The target was a DUF4426 domain-containing protein from Pseudomonadota, possibly represented here by a single domain.

Target sequence: MIAFFTAILFGLGASAAELAQQSSQAGGVTVRVKPADVSGKAATWSFQVVLDTHSGDLSDDLAAAAVIVDAGGKKYSAVGWEGDAPGGHHRKGVLRFKAPSPRPHSIELRIQRPGEAAPRAFRWQLK

The site lay mostly on β-strands, where hydrophobic residues such as Val79 and Val94 mixed with the charged Glu82, Lys92, Arg96 and Lys98. The binder was a nanobody that engaged it chiefly through its three binding loops, CDR1 to CDR3.

Starting nanobody: QVQLQESGGGLVQAGSSLRLACAATGSNFRISVMGWYRQAPGKQRGMVAIIFRNGVTNYADSVKGRFTISRDNAKNTVYLQMNSLKPEDTATYYCHAESYRDRYGEIELLNYWGQGTQVTVSS

Modelled complex:
Amino acid sequence: MIAFFTAILFGLGASAAELAQQSSQAGGVTVRVKPADVSGKAATWSFQVVLDTHSGDLSDDLAAAAVIVDAGGKKYSAVGWEGDAPGGHHRKGVLRFKAPSPRPHSIELRIQRPGEAAPRAFRWQLK
Amino acid sequence: QVQLQESGGGLVQAGSSLRLACAATGSNFRISVMGWYRQAPGKQRGMVAIIFRNGVTNYADSVKGRFTISRDNAKNTVYLQMNSLKPEDTATYYCHAESYRDRYGEIELLNYWGQGTQVTVSS
């Protein structure tokens, strides 16, 4: 039992503790976001994104919909989406950004879904 | 597993040009970002240029206007055209690739590095 639990946590558990997956559930659509390497040495930042719905069609242009905002209010647009095409009830992929410079101590990822009054917001403190 | 093979380094005079190439090989991989980093003795490894799958690029300020990155997605190959070389461009140049794969419904991001190719620019 202990060996299984340790093996499960080995790859991602320790590094993900500060950068935990966040979830936003609204309008019948769940958006889950998990940051990848956002260290001071990374030239790119990536966010793993999953969208799920039981109804409707996930039509988002995710590269156009996403921005990072730092504590000073500076905005960084996504450079691309590498994942499932618009449509369907489930979409998974990676949002790509040029790494913010200088590296911020906190960030907010905002995703503006079509037809929603306010963007979905996800916040992390970065050390 | 992905392997990166650099080529095109060498010793040149200031003002010369060089073209680096880096091919990614392996199985069951999808290369997302490719790029070039460099490290001079006593310095930290730093980004020179990166290129995303969709062709968007980013350059270090010190090489803008002199270096051009490009990629051939069908061959998983990235190129760095280095013009107007200066002695300060002397470094080991490392190819870098980011890939991802879907493992049991989870996206796993992977980073790969080449062994490096030496570029030496004499005055």
């Amino acid at each position: 039992m202990i060996a299984f639990f340790t093996a499960i946590l080995f790859g991602l558990g320790a590094s993900a503790a500060e950068l935990a997956q966040q979830s936003s559930q609204a309008g019948g659509v769940t958006v889950r976001v998990k940051p990848a390497d956002v260290s001071g040495k990374a030239a790119t930042w990536s966010f793993q994104v999953v969208l799920d719905t039981h109804s409707g069609d996930l039509s988002d242009d995710l590269a156009a919909a996403a921005v990072i905002v730092d504590a000073g209010g500076k905005k960084y647009s996504a450079v691309g989406w590498e994942g499932d095409a618009p449509g369907g009830h489930h979409r998974k992929g990676v949002l790509r950004f040029k790494a913010p410079s200088p590296r911020p101590h906190s960030i907010e990822l905002r995703i503006q879904r079509p037809g929603e009054a306010a963007p979905r917001a996800f916040r992390w403190q970065l050390k | 597993q992905v392997q990166l093979q650099e080529s095109g380094g060498g010793l040149v005079q200031a003002g010369s040009s060089l073209r680096l190439a880096c091919a990614a090989t392996g199985s069951n991989f999808r290369i997302s970002v490719m790029g070039w980093y460099r490290q001079a003795p006593g310095k930290q490894r730093g980004m020179v240029a990166i290129i995303f799958r969709n062709g968007v690029t980013n350059y270090a300020d010190s090489v803008k206007g002199r270096f051009t990155i490009s990629r051939d997605n069908a061959k998983n190959t990235v190129y760095l055209q280095m013009n107007s070389l200066k002695p300060e461009d002397t470094a080991t140049y490392y190819c870098h690739a980011e890939s991802y794969r879907d493992r049991y419904g989870e996206i796993e991001l992977l980073n790969y590095w080449g062994q490096g190719t030496q570029v030496t620019v004499s005055s």

Numbering runs sequentially along each chain rather than by an antibody scheme, and all mutations were in the binder. Structures and binding effects were computed, not measured, and may be mistaken.

## Step 1: p.Ile50Thr + p.Tyr100Asn

Ile50 in CDR2 rested against target Ala43, and Tyr100 in CDR3 against target Glu82. The variant's predicted grip was far looser than the starting design's, and no reliable pose emerged. Both replacements were smaller and more polar, so lost packing at either position may have contributed.

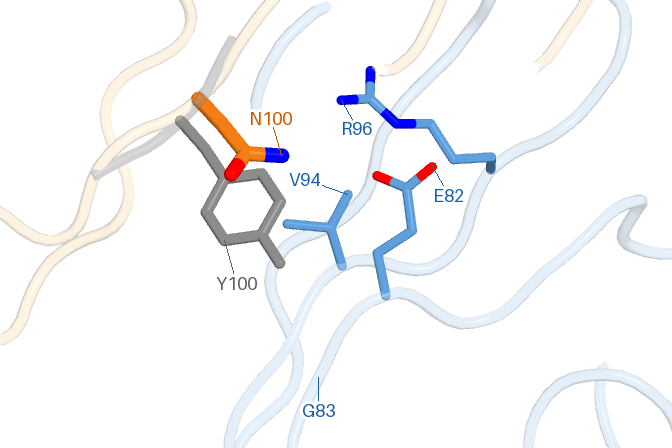
The p.Tyr100Asn site with target Glu82, Val94 and Arg96, showing the old side chain in gray, the new in orange and target residues in blue. Throughout, dashed lines are the polar contacts of just the one model drawn; the text counts only contacts that most of the models share.

## Step 2: p.Ile50Ser + p.Phe52Tyr

Near Ile50, Phe52 of CDR2 nestled among target Thr44, Val79, Arg96 and Lys98. These mutations yielded a much looser predicted binder with no dependable placement. Serine may have left a gap at Ala43, or the added hydroxyl may have crowded the ring's surroundings.

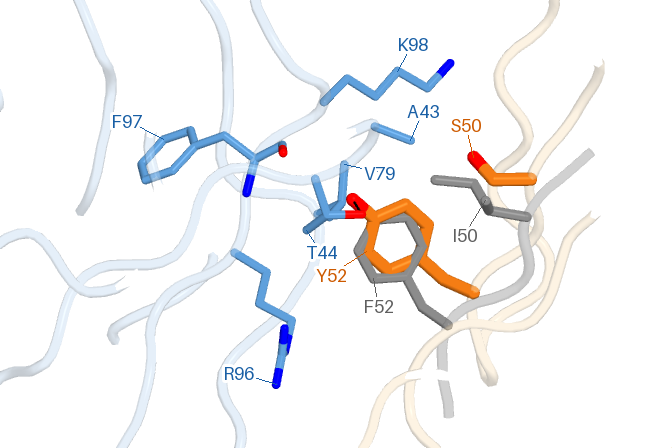
The p.Ile50Ser + p.Phe52Tyr sites with target Ala43, Thr44, Val79, Arg96 and Lys98.

## Step 3: p.Ser32Tyr + p.Asn54Thr

Ser32 in CDR1 hydrogen-bonded to target Glu82 and Arg96, and Asn54 in CDR2 to the backbone of target Val79. The pair greatly weakened predicted binding and left the pose uncertain. A bulky ring or a shorter, branched side chain could each have disturbed these bonds.

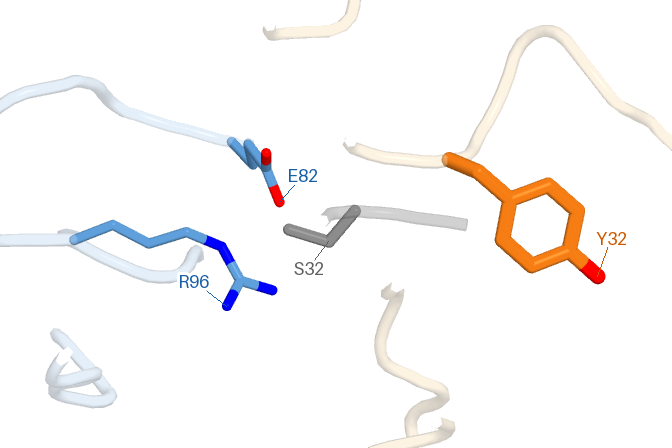
The p.Ser32Tyr site with target Glu82 and Arg96.

## Step 4: p.Arg53Lys + p.Glu98Tyr

Arg53 in CDR2 only grazed target Glu82, whereas Glu98 in CDR3 hydrogen-bonded to target Thr44 and formed a salt bridge with Arg96. The modelled grip was much looser, without a trustworthy pose. Tyrosine may have been too large beside Arg96, although its effect was not isolated.

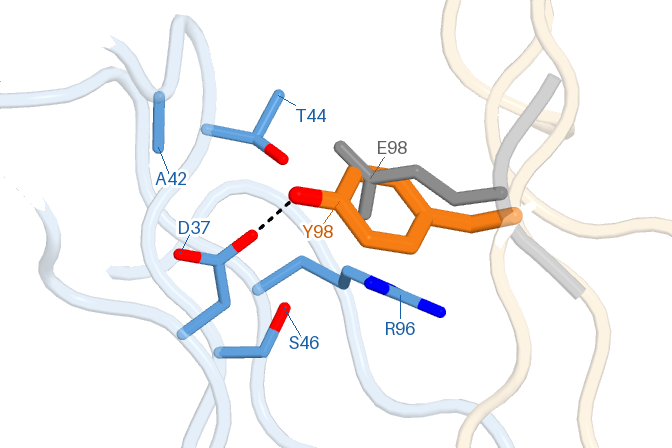
The p.Glu98Tyr site with target Asp37, Thr44 and Arg96.

## Step 5: p.Asn54His + p.Leu109Ile

Asn54 bonded to the target backbone at Val79, and Leu109 in CDR3 lay against target Ala36. The result was a far looser predicted binder that could not be placed with confidence. Both mutations altered side-chain shape, and either might have spoiled a close fit.

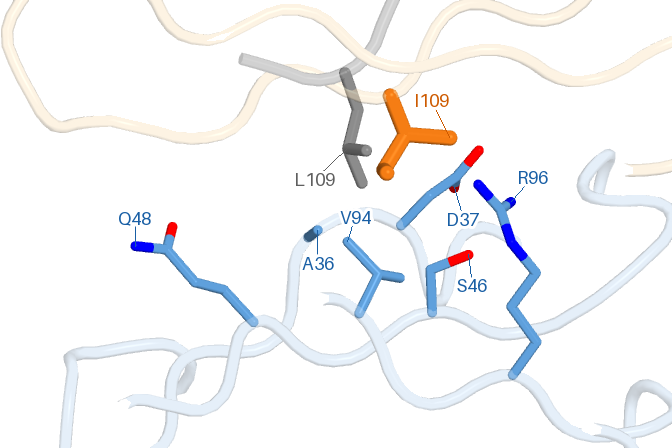
The p.Leu109Ile site with target Ala36, Gln48 and Val94.

## Step 6: p.Asp102Asn + p.Glu108Gly

In CDR3, Asp102 formed a salt bridge with target Lys92, while Glu108 had no lasting target contact. The pair improved predicted binding and became the running best.

Asn102 merely brushed target Asp84 and Lys92, and Gly108 made no stable contact. Binder Tyr100 gained packing on target Gly93 and Val94, and Leu109 on Val94, while Val33 left Thr44 and Ile107 left Val94. Reduced negative charge near Asp84 or a more flexible loop may have helped CDR3 resettle.

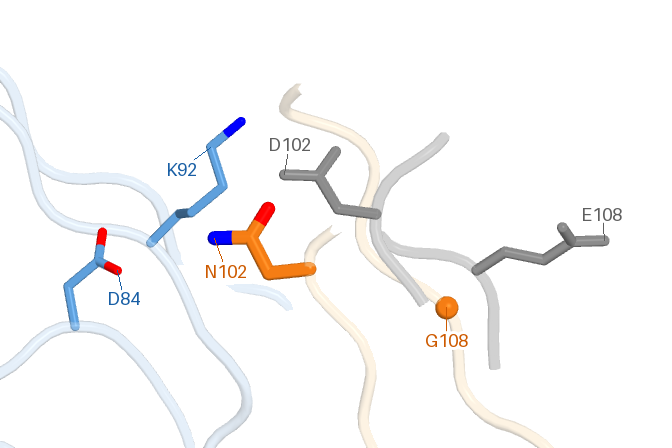
The p.Asp102Asn + p.Glu108Gly sites with target Asp84 and Lys92.

## Step 7: p.Gly105Glu

Gly105 in CDR3 made only marginal contact with target Lys92. The variant's predicted grip was about as tight as before, and it was not retained. Glu105 remained marginal too, forming no salt bridge, although binder Asn102 gained a hydrogen bond to Lys92.

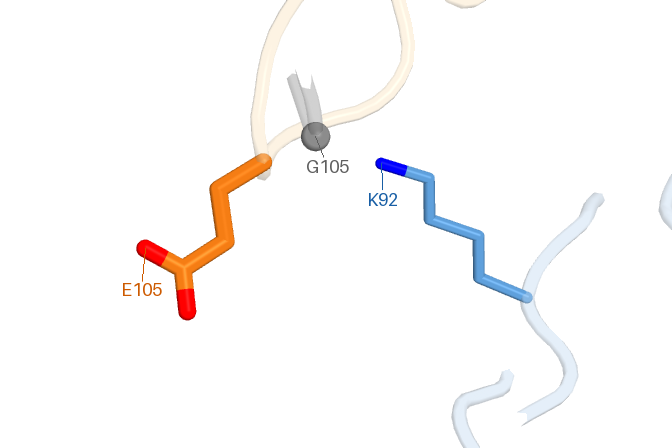
The p.Gly105Glu site with target Lys92.

## Step 8: p.Tyr100Asn + p.Ile107Val

Tyr100 now covered target Glu82, Gly83, Gly93 and Val94, and Ile107 in CDR3 lay on target Gln48, Lys92 and Gly93. The mutations yielded a far looser modelled binder with an unresolved pose. Together they probably removed too much nonpolar surface from the loop.

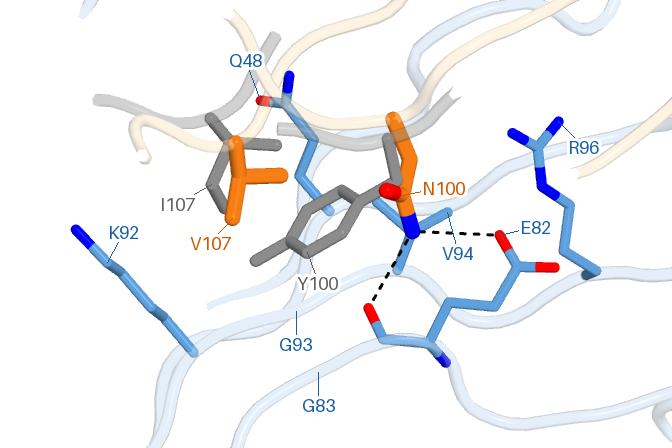
The p.Tyr100Asn + p.Ile107Val sites with target Gln48, Glu82, Lys92, Gly93 and Val94.

## Step 9: p.Tyr100Phe

This mutation removed only the hydroxyl from the ring covering target Glu82, Gly83, Gly93 and Val94. It weakened predicted binding and was discarded. Phe100 kept Glu82 and Val94 but lost the glycines, suggesting that the hydroxyl helped seat an aromatic ring here.

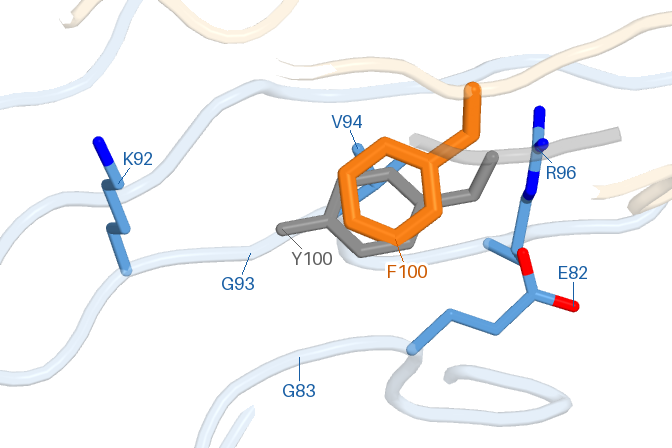
The p.Tyr100Phe site with target Glu82, Gly83, Gly93 and Val94.

## Step 10: p.Asn102Tyr

Asn102 lightly touched target Asp84 and Lys92. The computed grip was essentially unchanged, so the running best stood. Tyr102 packed against Lys92, and binder Val33, Ile107 and Leu109 regained target Thr44, Val94 and Ala36, respectively. However, Val33 lost Arg96 and Tyr100 lost Gly93 and Val94, so the changes may have cancelled.

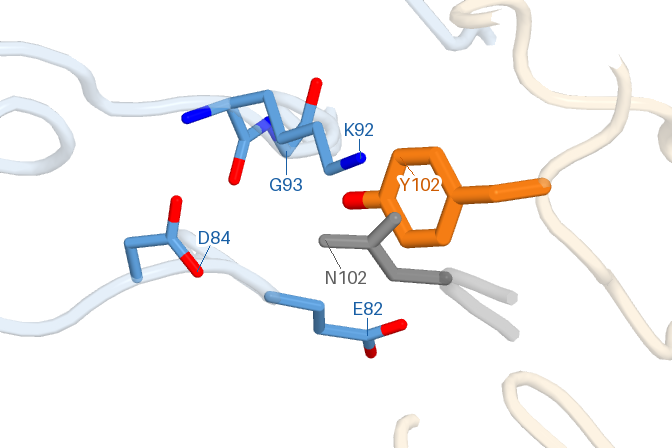
The p.Asn102Tyr site with target Asp84 and Lys92.

## Step 11: p.Asn58Asp

Asn58 in CDR2 leaned on target Lys98. This mutation yielded a tighter predicted binder and was carried forward. Asp58 kept that contact, while binder Tyr100 lost target Gly93. No salt bridge appeared, but a negative charge beside the lysine plausibly added attraction with little change in shape.

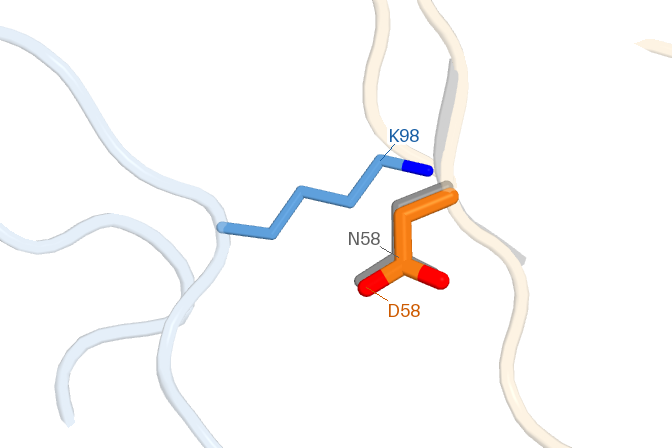
The p.Asn58Asp site with target Lys98.

## Step 12: p.Ser32Lys + p.Gly105Pro

Ser32 still bonded to target Glu82 and Arg96, and in this running best the Gly105 backbone hydrogen-bonded to target Lys92. The pair sharply weakened predicted binding, leaving no credible pose. Lysine may have crowded and repelled Arg96, while proline restricts the backbone and lacks its amide hydrogen.

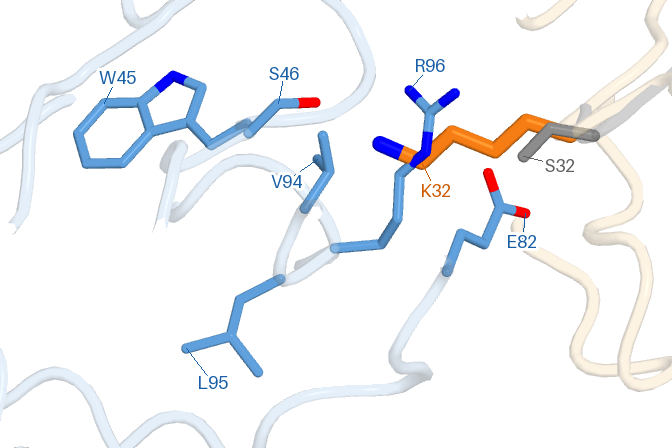
The p.Ser32Lys site, laid onto the earlier design's pose, with target Glu82, Val94 and Arg96.

## Step 13: p.Asn54Ile + p.Tyr100Arg

Asn54 retained its bond to the backbone of target Val79, and Tyr100 rested on target Glu82 and Val94. The predicted grip was far looser and the placement unreliable. Isoleucine's side chain cannot hydrogen-bond, and arginine may have suited Val94 poorly despite the acidic neighbor.

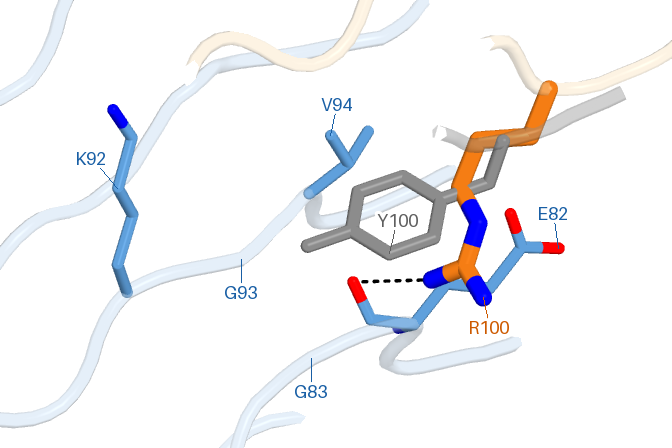
The p.Tyr100Arg site with target Glu82, Gly93 and Val94.

## Step 14: p.Ser32Arg

Ser32, linking target Glu82 and Arg96, was now changed alone. The mutation yielded a much looser predicted binder with no convincing pose. This position was thus sensitive in itself, and the similar outcomes with tyrosine and lysine suggested too little room for a large side chain.

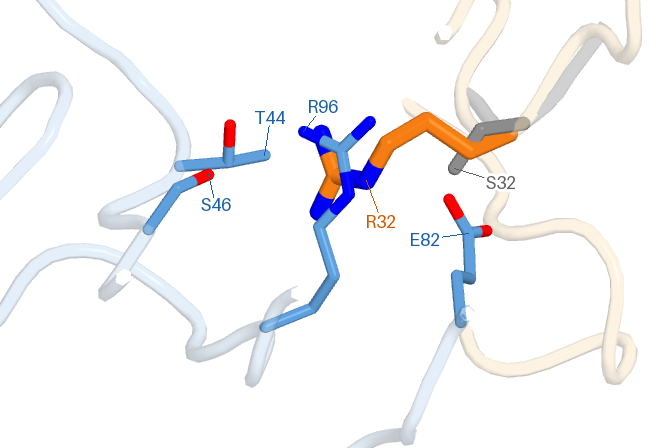
The p.Ser32Arg site, laid onto the earlier design's pose, with target Glu82 and Arg96.

## Step 15: p.Glu98Gln + p.Tyr100Leu

Glu98 bonded to target Thr44 and paired with Arg96, while Tyr100 lay on target Glu82 and Val94. The pair improved predicted binding and was retained.

Gln98 kept a hydrogen bond to Arg96 only, and Leu100 just skimmed Glu82, Val94 and Arg96. Binder Ile107 gained a backbone hydrogen bond to target Gln48, and Leu109 moved from Val94 to Ala36. The mutated residues' own contacts did not explain the gain. CDR3 may have repositioned, but neither mutation could be credited alone.

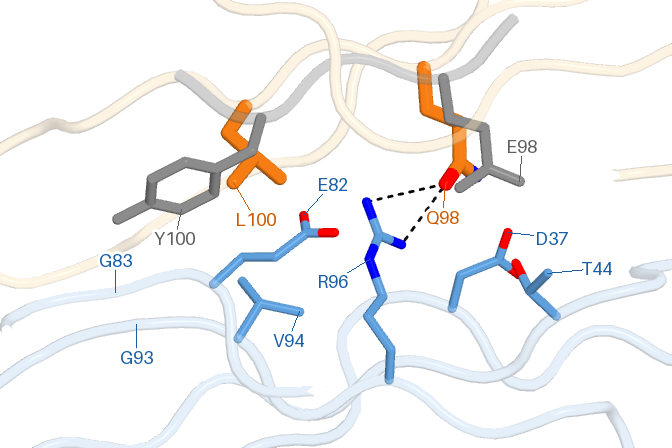
The p.Glu98Gln + p.Tyr100Leu sites with target Thr44, Glu82, Val94 and Arg96.

## Final design and preferences of the site

The best design carried p.Asn58Asp + p.Glu98Gln + p.Tyr100Leu + p.Asp102Asn + p.Glu108Gly. It was predicted to bind far better than the start, with a confidently modelled interface.

Final nanobody: QVQLQESGGGLVQAGSSLRLACAATGSNFRISVMGWYRQAPGKQRGMVAIIFRNGVTDYADSVKGRFTISRDNAKNTVYLQMNSLKPEDTATYYCHAQSLRNRYGEIGLLNYWGQGTQVTVSS

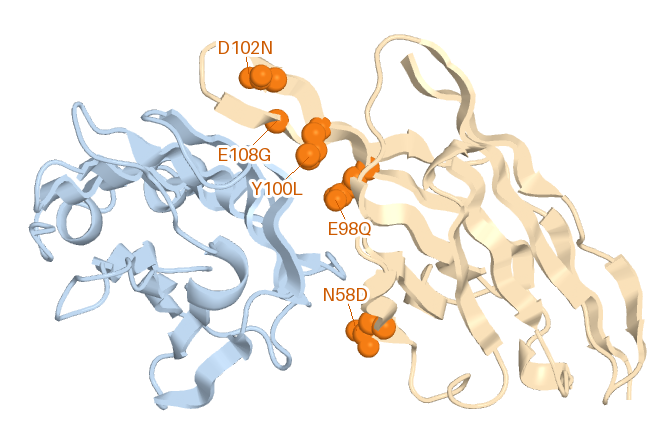
The final complex, with the target pale blue, the binder pale orange and side chains differing from the start as orange spheres.

The predictions favored a small polar binder residue, Ser32, at target Glu82 and Arg96, and an acidic Asp58 beside target Lys98. The rest of CDR2 supplied hydrophobic packing through Ile50 on Ala43, Phe52 among Thr44, Val79, Arg96 and Lys98, and Val56 on Val79. Asn54 bonded to the Val79 backbone, and the Thr57 backbone to Lys98.

In CDR3, the favored design placed neutral amides, Gln98 and Asn102, against target Arg96 and Lys92, so the original salt bridges were dispensable. Hydrophobic Ile107 covered target Lys92 to Val94, and Leu109 covered Ala36. Position 100 accepted tyrosine, or leucine alongside Gln98, whereas phenylalanine fared worse than tyrosine.

The predictions argued most clearly against bulk at position 32. They also discouraged small polar residues at 50, replacing Asn54, tyrosine at 52 or 98, asparagine or arginine at 100, and proline at 105, although each was tested only alongside another mutation.